# A nanobody against ribosomal protein bS20c

The target was the small ribosomal subunit protein bS20c from Ochrophyta.

Target sequence: MANNKSAVKRIKINERNRLVNRTYKGNVKSIIKVYLDNLKTYELSKTDENKNKVDESLKLAYSRIDKATKRNVFHKNKAARKKSQLANYLKMI

Starting nanobody, numbered sequentially like the target: QVQLQESGGGLVQPGGSLRLSCAASGDIGRSNIDGWYRQAPGHQRELVAVKLFKYYTAYTESVKGRFTISRDNARKMVYLQMNSLKPEDTAVYYCNARVIRYTPGGSEVYNYWGQGTQVTVSS

All structures and binding changes here were predicted by a computational model, not measured.

## The binder's CDR loops

In round 1, the binder was changed by F53L+R98Q+Y102T. What followed for predicted binding was severe impairment, with no reliable bound structure. Binder R98 had formed a salt bridge with target E43 and a hydrogen bond to the backbone of target M92, and neutral glutamine cannot supply that charge pairing. However, F53 had also rested on target Y89 and Y102 had hydrogen-bonded to target N88, so no single mutation could be blamed.

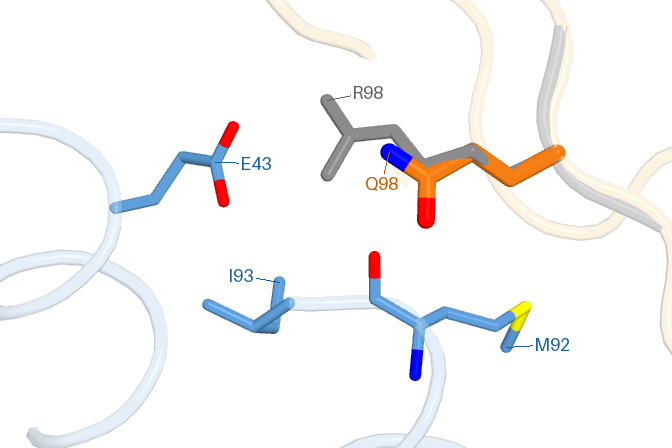
R98Q near target E43, M92 and I93, overlaid on the earlier pose, with the old side chain gray, the new one orange and target residues blue. In every panel, a dashed line is a polar contact in that particular model; the text counts only contacts that most of the models share.

The predicted effect of S31D+A58G in round 2 was stronger binding, and the pair entered the baseline. In CDR1, D31 grazed target Q85, Y89 and M92, where serine had made no steady contact. In CDR2, G58 gave up most of alanine's packing against target K40 and L44, while the neighboring T57 gained a backbone hydrogen bond to that lysine. Removing the methyl group may have let the backbone approach, although neither mutation was tested alone. Binder N32 loosened from target M92, and Y37 lost its hydrogen bond to target E43.

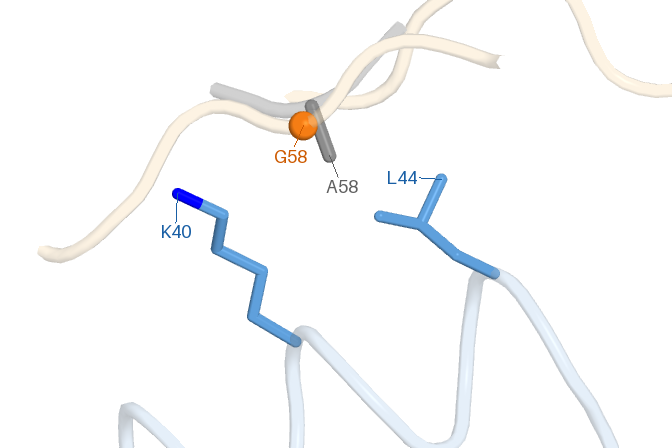
A58G beside target K40 and L44.

Against this baseline, Y59L in round 3 tied on predicted binding and was not kept. Both side chains only brushed target L44, which suggested that the aromatic ring contributed little. Binder D31 gained a hydrogen bond to target Q85, while T57 lost its bond to target K40.

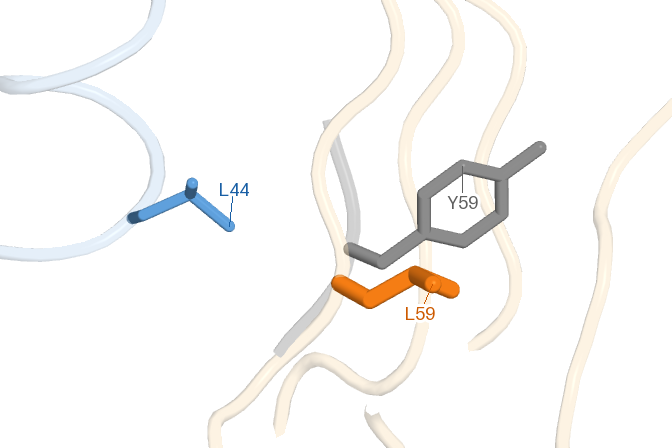
Y59L beside target L44.

Round 4 introduced S107D, with no net effect on predicted binding, and the baseline stood. In CDR3, serine had hydrogen-bonded to target N88 and K91. Aspartate instead bonded to target S84 and N88, apparently exchanging one polar arrangement for a comparable one. Binder Y102 lost its bond to target N88, while L52 and F53 gained packing on target K40 and M92, respectively.

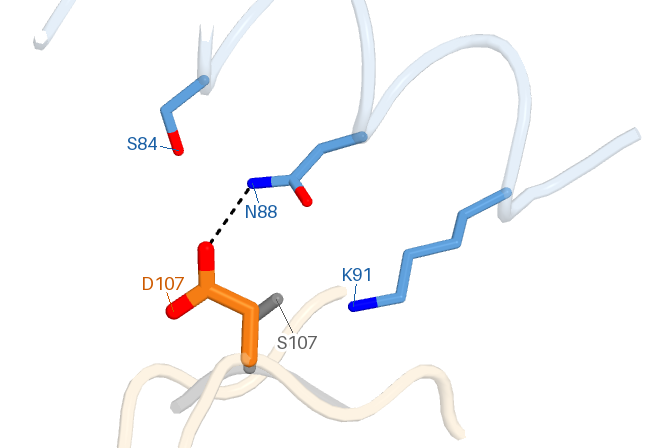
S107D among target S84, N88 and K91.

## Around target E43, Y89 and M92

The computed effect of L52K+Y56F+R98Y in round 5 was far weaker binding, and no dependable complex emerged. Binder L52 had packed against target Y89, and Y56 against target L36, L39 and K40. Phenylalanine preserved the ring at 56, but lysine brought charge to a nonpolar contact, and tyrosine at 98 could not form the salt bridge to target E43. Either of those two changes might have been costly.

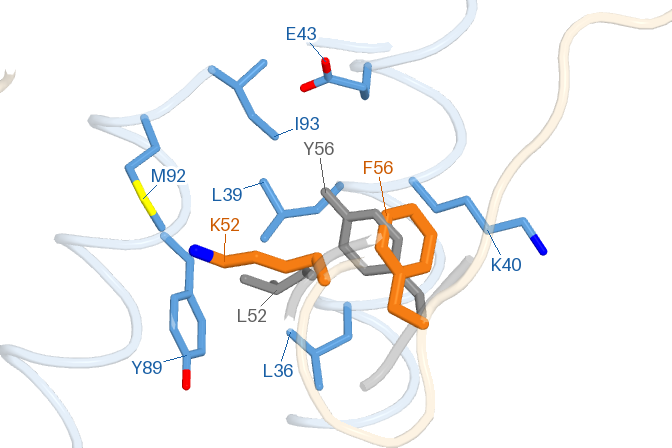
Y56F and L52K overlaid on the earlier pose, with target L36, L39, K40, E43, Y89, M92 and I93.

In round 6, N32G+R98L was predicted to lose heavily to the baseline, again without a credible pose. Binder N32 had only skimmed target M92, whereas R98 both packed against it and bonded to its backbone. Leucine offers nonpolar surface but neither charge nor side-chain hydrogen bonds. That made R98L the more plausible cause, though glycine could also have loosened CDR1.

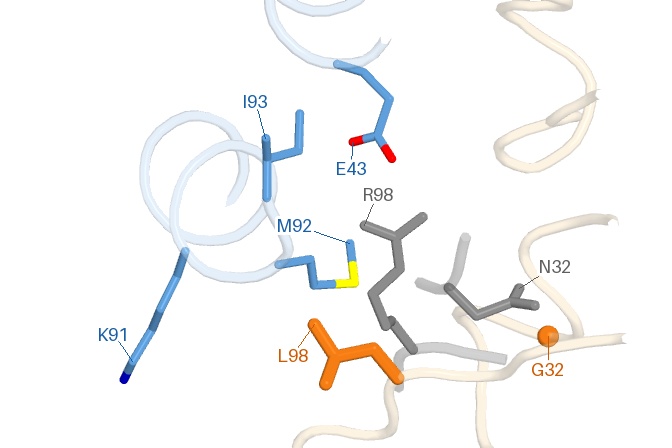
R98L and N32G overlaid on the earlier pose, with target E43, K91, M92 and I93.

Round 7 changed the binder by Y55F+S107K, and predicted binding was impaired. F55 retained tyrosine's packing on target L36 and Y89. K107 kept a hydrogen bond to target N88 but lost both the side-chain and backbone bonds to target K91. A long, positive side chain may have fitted poorly beside that lysine, but the missing hydroxyl at 55 could not be excluded.

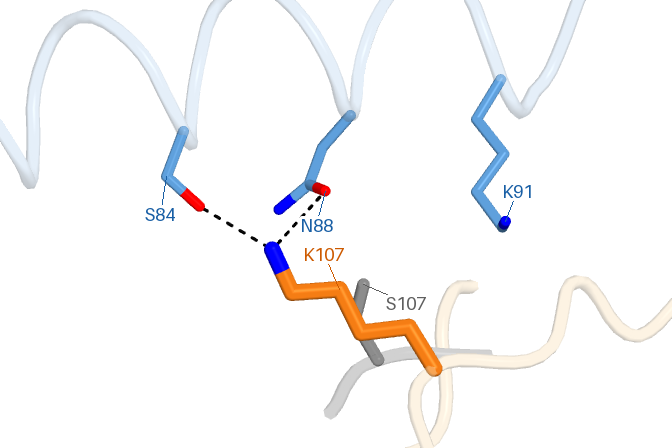
S107K near target S84, N88 and K91.

The expected effect of D31L+L52W in round 8 was much weaker binding, with no trustworthy placement on the target. Leucine removed a charge from the edge of the interface, where binder D31 had lightly touched target Q85, Y89 and M92. Tryptophan put a much larger group where L52 had met target Y89. Crowding was a possible explanation, though the two effects could not be separated.

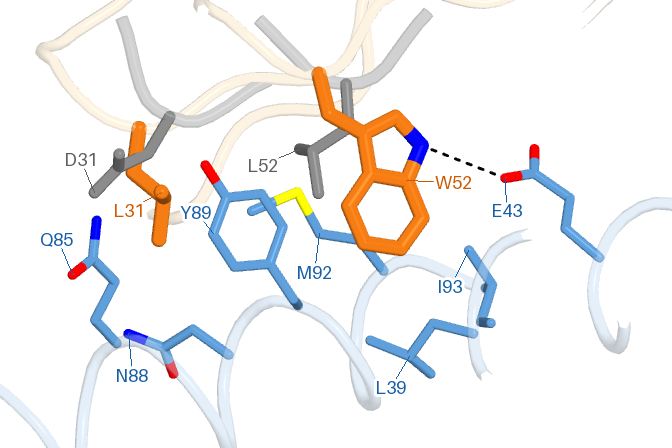
L52W and D31L with target L39, E43, Q85, N88, Y89, M92 and I93.

Against the baseline, T57Q+R98I in round 9 was predicted to lose by a wide margin, leaving the bound structure uncertain. Binder T57 had reached target K40 through its backbone, which glutamine could in principle also do. Isoleucine could reproduce neither of R98's polar links to target E43 and M92, again pointing toward the arginine.

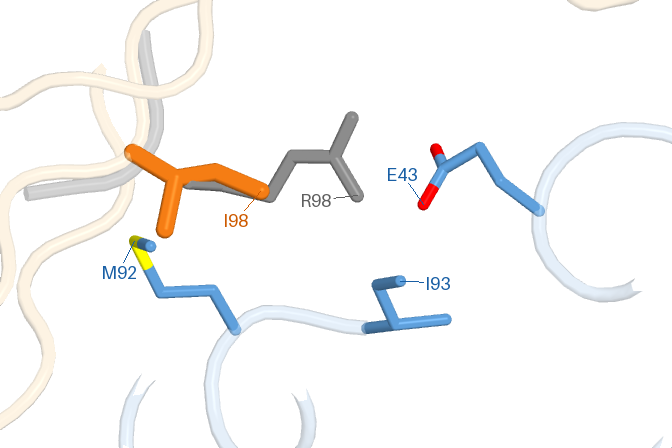
R98I overlaid on the earlier pose, near target E43, M92 and I93.

In round 10, Y59I+Y102A+S107D brought no net change in predicted binding and was set aside. I59 remained marginal to target L44, and A102 lost tyrosine's hydrogen bond to target N88. D107 bonded to and packed against that asparagine, while keeping its backbone bond to target K91. The bond from 102 thus seemed dispensable here, perhaps offset by new contacts from binder D31, L52 and F53.

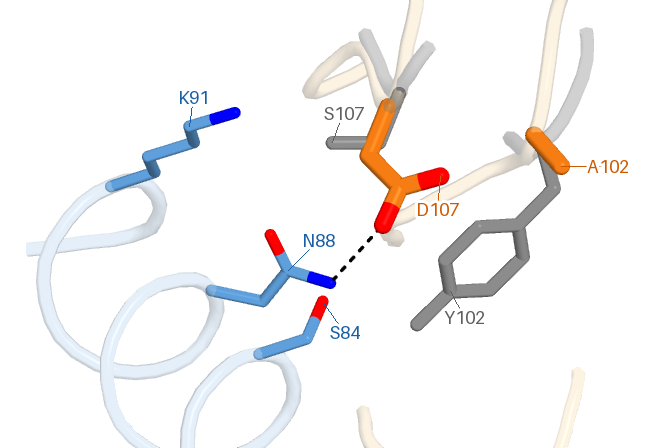
S107D and Y102A with target S84, N88 and K91.

The modelled effect of V50A+R98H+I100Y in round 11 was far weaker binding, with no convincing pose. Alanine shortened a side chain that had rested on target E43, and tyrosine enlarged one lying against target N88 and M92. Histidine, shorter than arginine and mostly uncharged at neutral pH, was probably a poor salt-bridge partner. All five replacements of R98 had fared similarly, though always alongside other mutations.

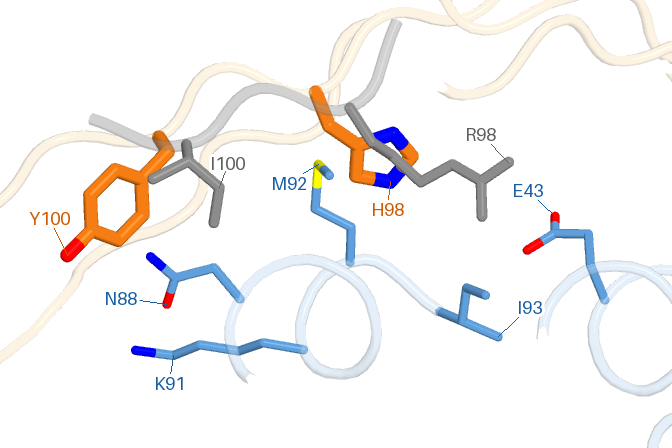
I100Y and R98H overlaid on the earlier pose, with target E43, N88, K91, M92 and I93.

## The faces of the two target helices

In round 12, T57E beat the baseline on predicted binding and was carried forward. The backbone hydrogen bond to target K40 persisted and no new contact appeared, so the contacts did not explain the gain. Longer-range attraction between glutamate and this lysine-rich target was one possibility.

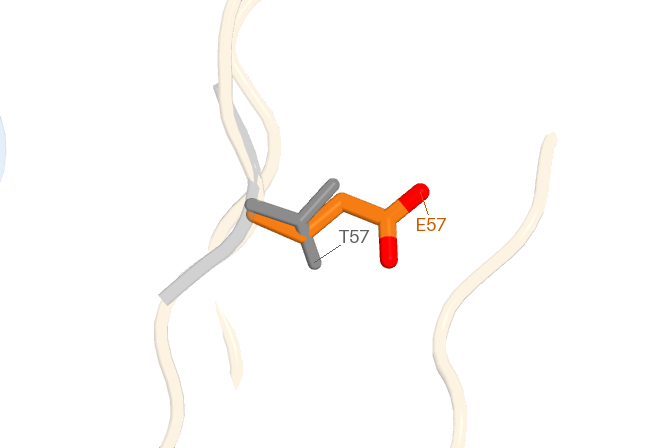
T57E, with no target residue close enough to be drawn.

Round 13 changed the binder by Y56T, with no net effect on predicted binding, so it was not adopted. Tyrosine had packed against target L39 and K40 and, in this baseline, hydrogen-bonded to target E43. Threonine kept only the K40 contact. Neighbors may have compensated, as binder L52 shifted from target Y89 to K40 and F53 took its place on Y89.

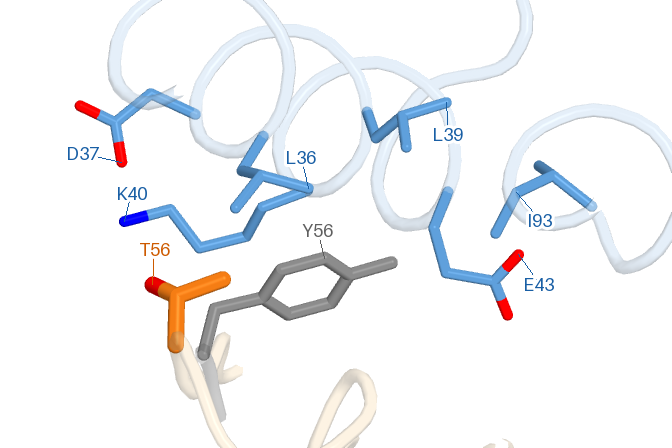
Y56T with target L36, D37, L39, K40, E43 and I93.

The predicted effect of I100V in round 14 was weaker binding. Valine packed against the same target residues, N88 and M92, so the contacts alone did not account for the decline. With one carbon fewer, it may have fitted this particular arrangement less closely.

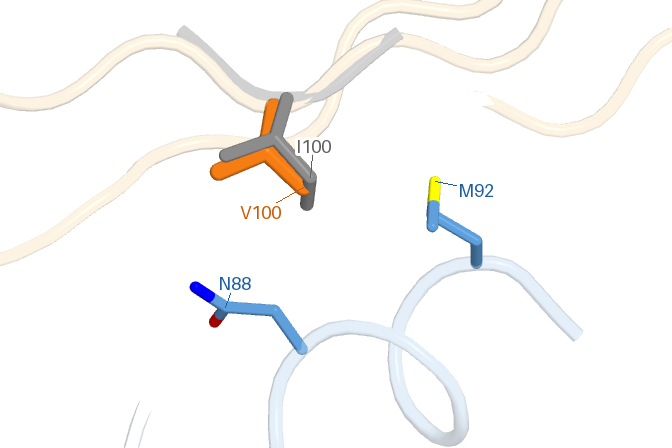
I100V against target N88 and M92.

Against the baseline, L52I+F53D+Y56T in round 15 won on predicted binding, and all three mutations were kept. I52 packed against both target K40 and Y89, where leucine had reached only Y89. D53 grazed target L36 and Y89, replacing a phenylalanine without steady contacts, and T56 moved onto target L36. Binder I33 gained packing on target Y89 and Y37 regained its bond to target E43, while D31 lost its hold on target Y89 and Y55 its packing on target L36. Because Y56T alone had tied, the gain probably required one or both of the other mutations.

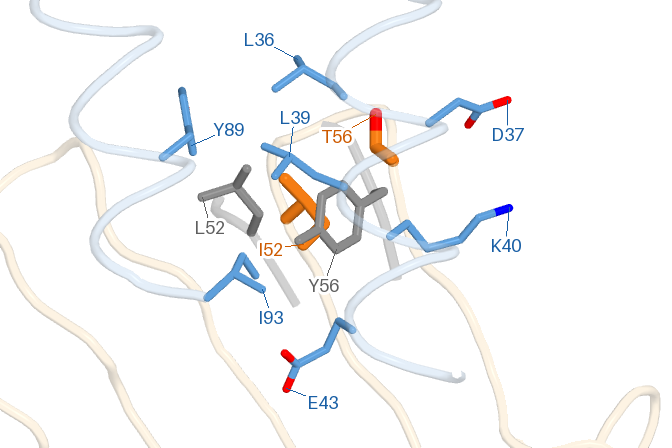
Y56T and L52I with target L36, D37, L39, K40, E43, Y89 and I93.

## Along the target's C-terminal end

In round 16, the binder was changed by R30G+I33Q+S107D. Predicted binding was severely impaired, and no reliable complex was found. Binder R30 had made no steady contact, and S107D had been tolerated earlier. Suspicion therefore fell on I33Q, which put a polar amide against the hydrophobic cluster of target Y89, M92 and I93, although glycine might also have altered CDR1.

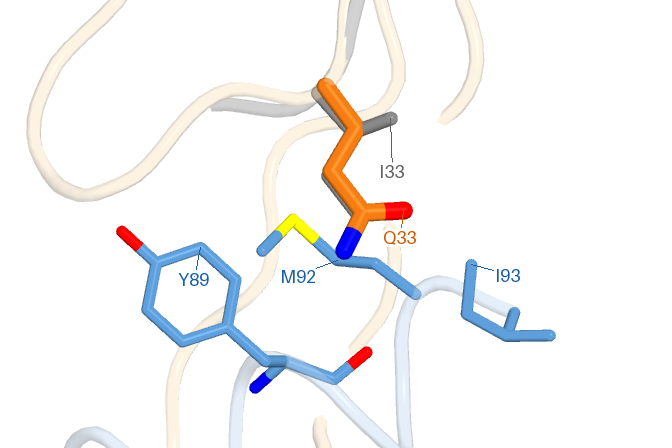
I33Q overlaid on the earlier pose, near target Y89, M92 and I93.

With Y59I+I100A+Y102F in round 17, binding was expected to be neither stronger nor weaker, and the baseline stood. I59 still only brushed target L44, F102 lost the hydrogen bond to target N88, and A100 still packed against target N88 and M92. Given the decline with valine, this tie argued against a simple size rule at 100. The accompanying mutations or the revised CDR2 may have mattered.

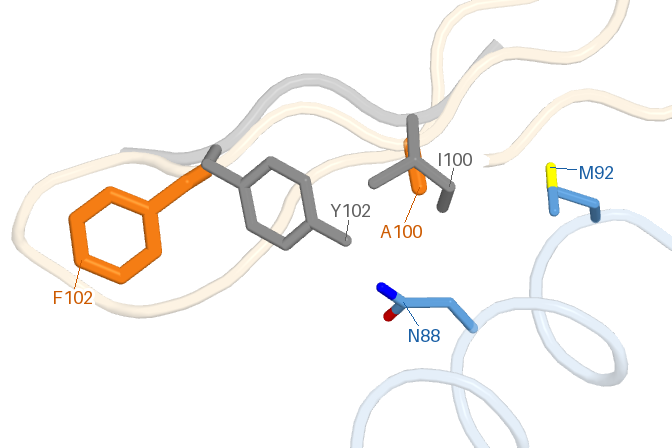
I100A and Y102F beside target N88 and M92.

## What the target wants from a binder

The best design came from round 15 and carried S31D+L52I+F53D+Y56T+T57E+A58G. Its modelled interface was confident, and its predicted binding was far better than that of the starting nanobody.

Final sequence: QVQLQESGGGLVQPGGSLRLSCAASGDIGRDNIDGWYRQAPGHQRELVAVKIDKYTEGYTESVKGRFTISRDNARKMVYLQMNSLKPEDTAVYYCNARVIRYTPGGSEVYNYWGQGTQVTVSS

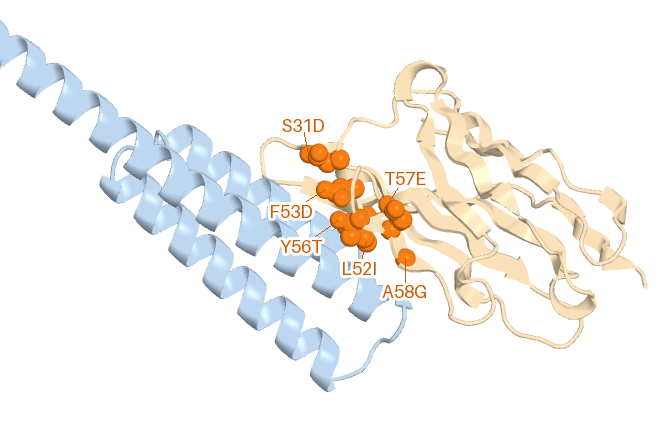
The whole final complex, with the target pale blue, the binder pale orange and side chains that differ from the start as orange spheres.

The predictions favored arginine at binder position 98, linking target E43 to the backbone of M92, with binder Y37, L47 and V50 also meeting E43. They favored aliphatic side chains around it: I33 on target Y89, M92 and I93, I52 across target K40 and Y89, and I100 and V109 on target M92. Serine or aspartate suited binder position 107 beside target N88, while 56, 59 and 102 tolerated change. Glutamate was preferred at 57, and glycine at 58 and aspartates at 31 and 53 were favored as parts of combinations.

The predictions argued against valine at binder position 100. On the less direct evidence of combined mutations, they also argued against replacing R98, making position 33 polar, and placing lysine or tryptophan at 52 or lysine at 107.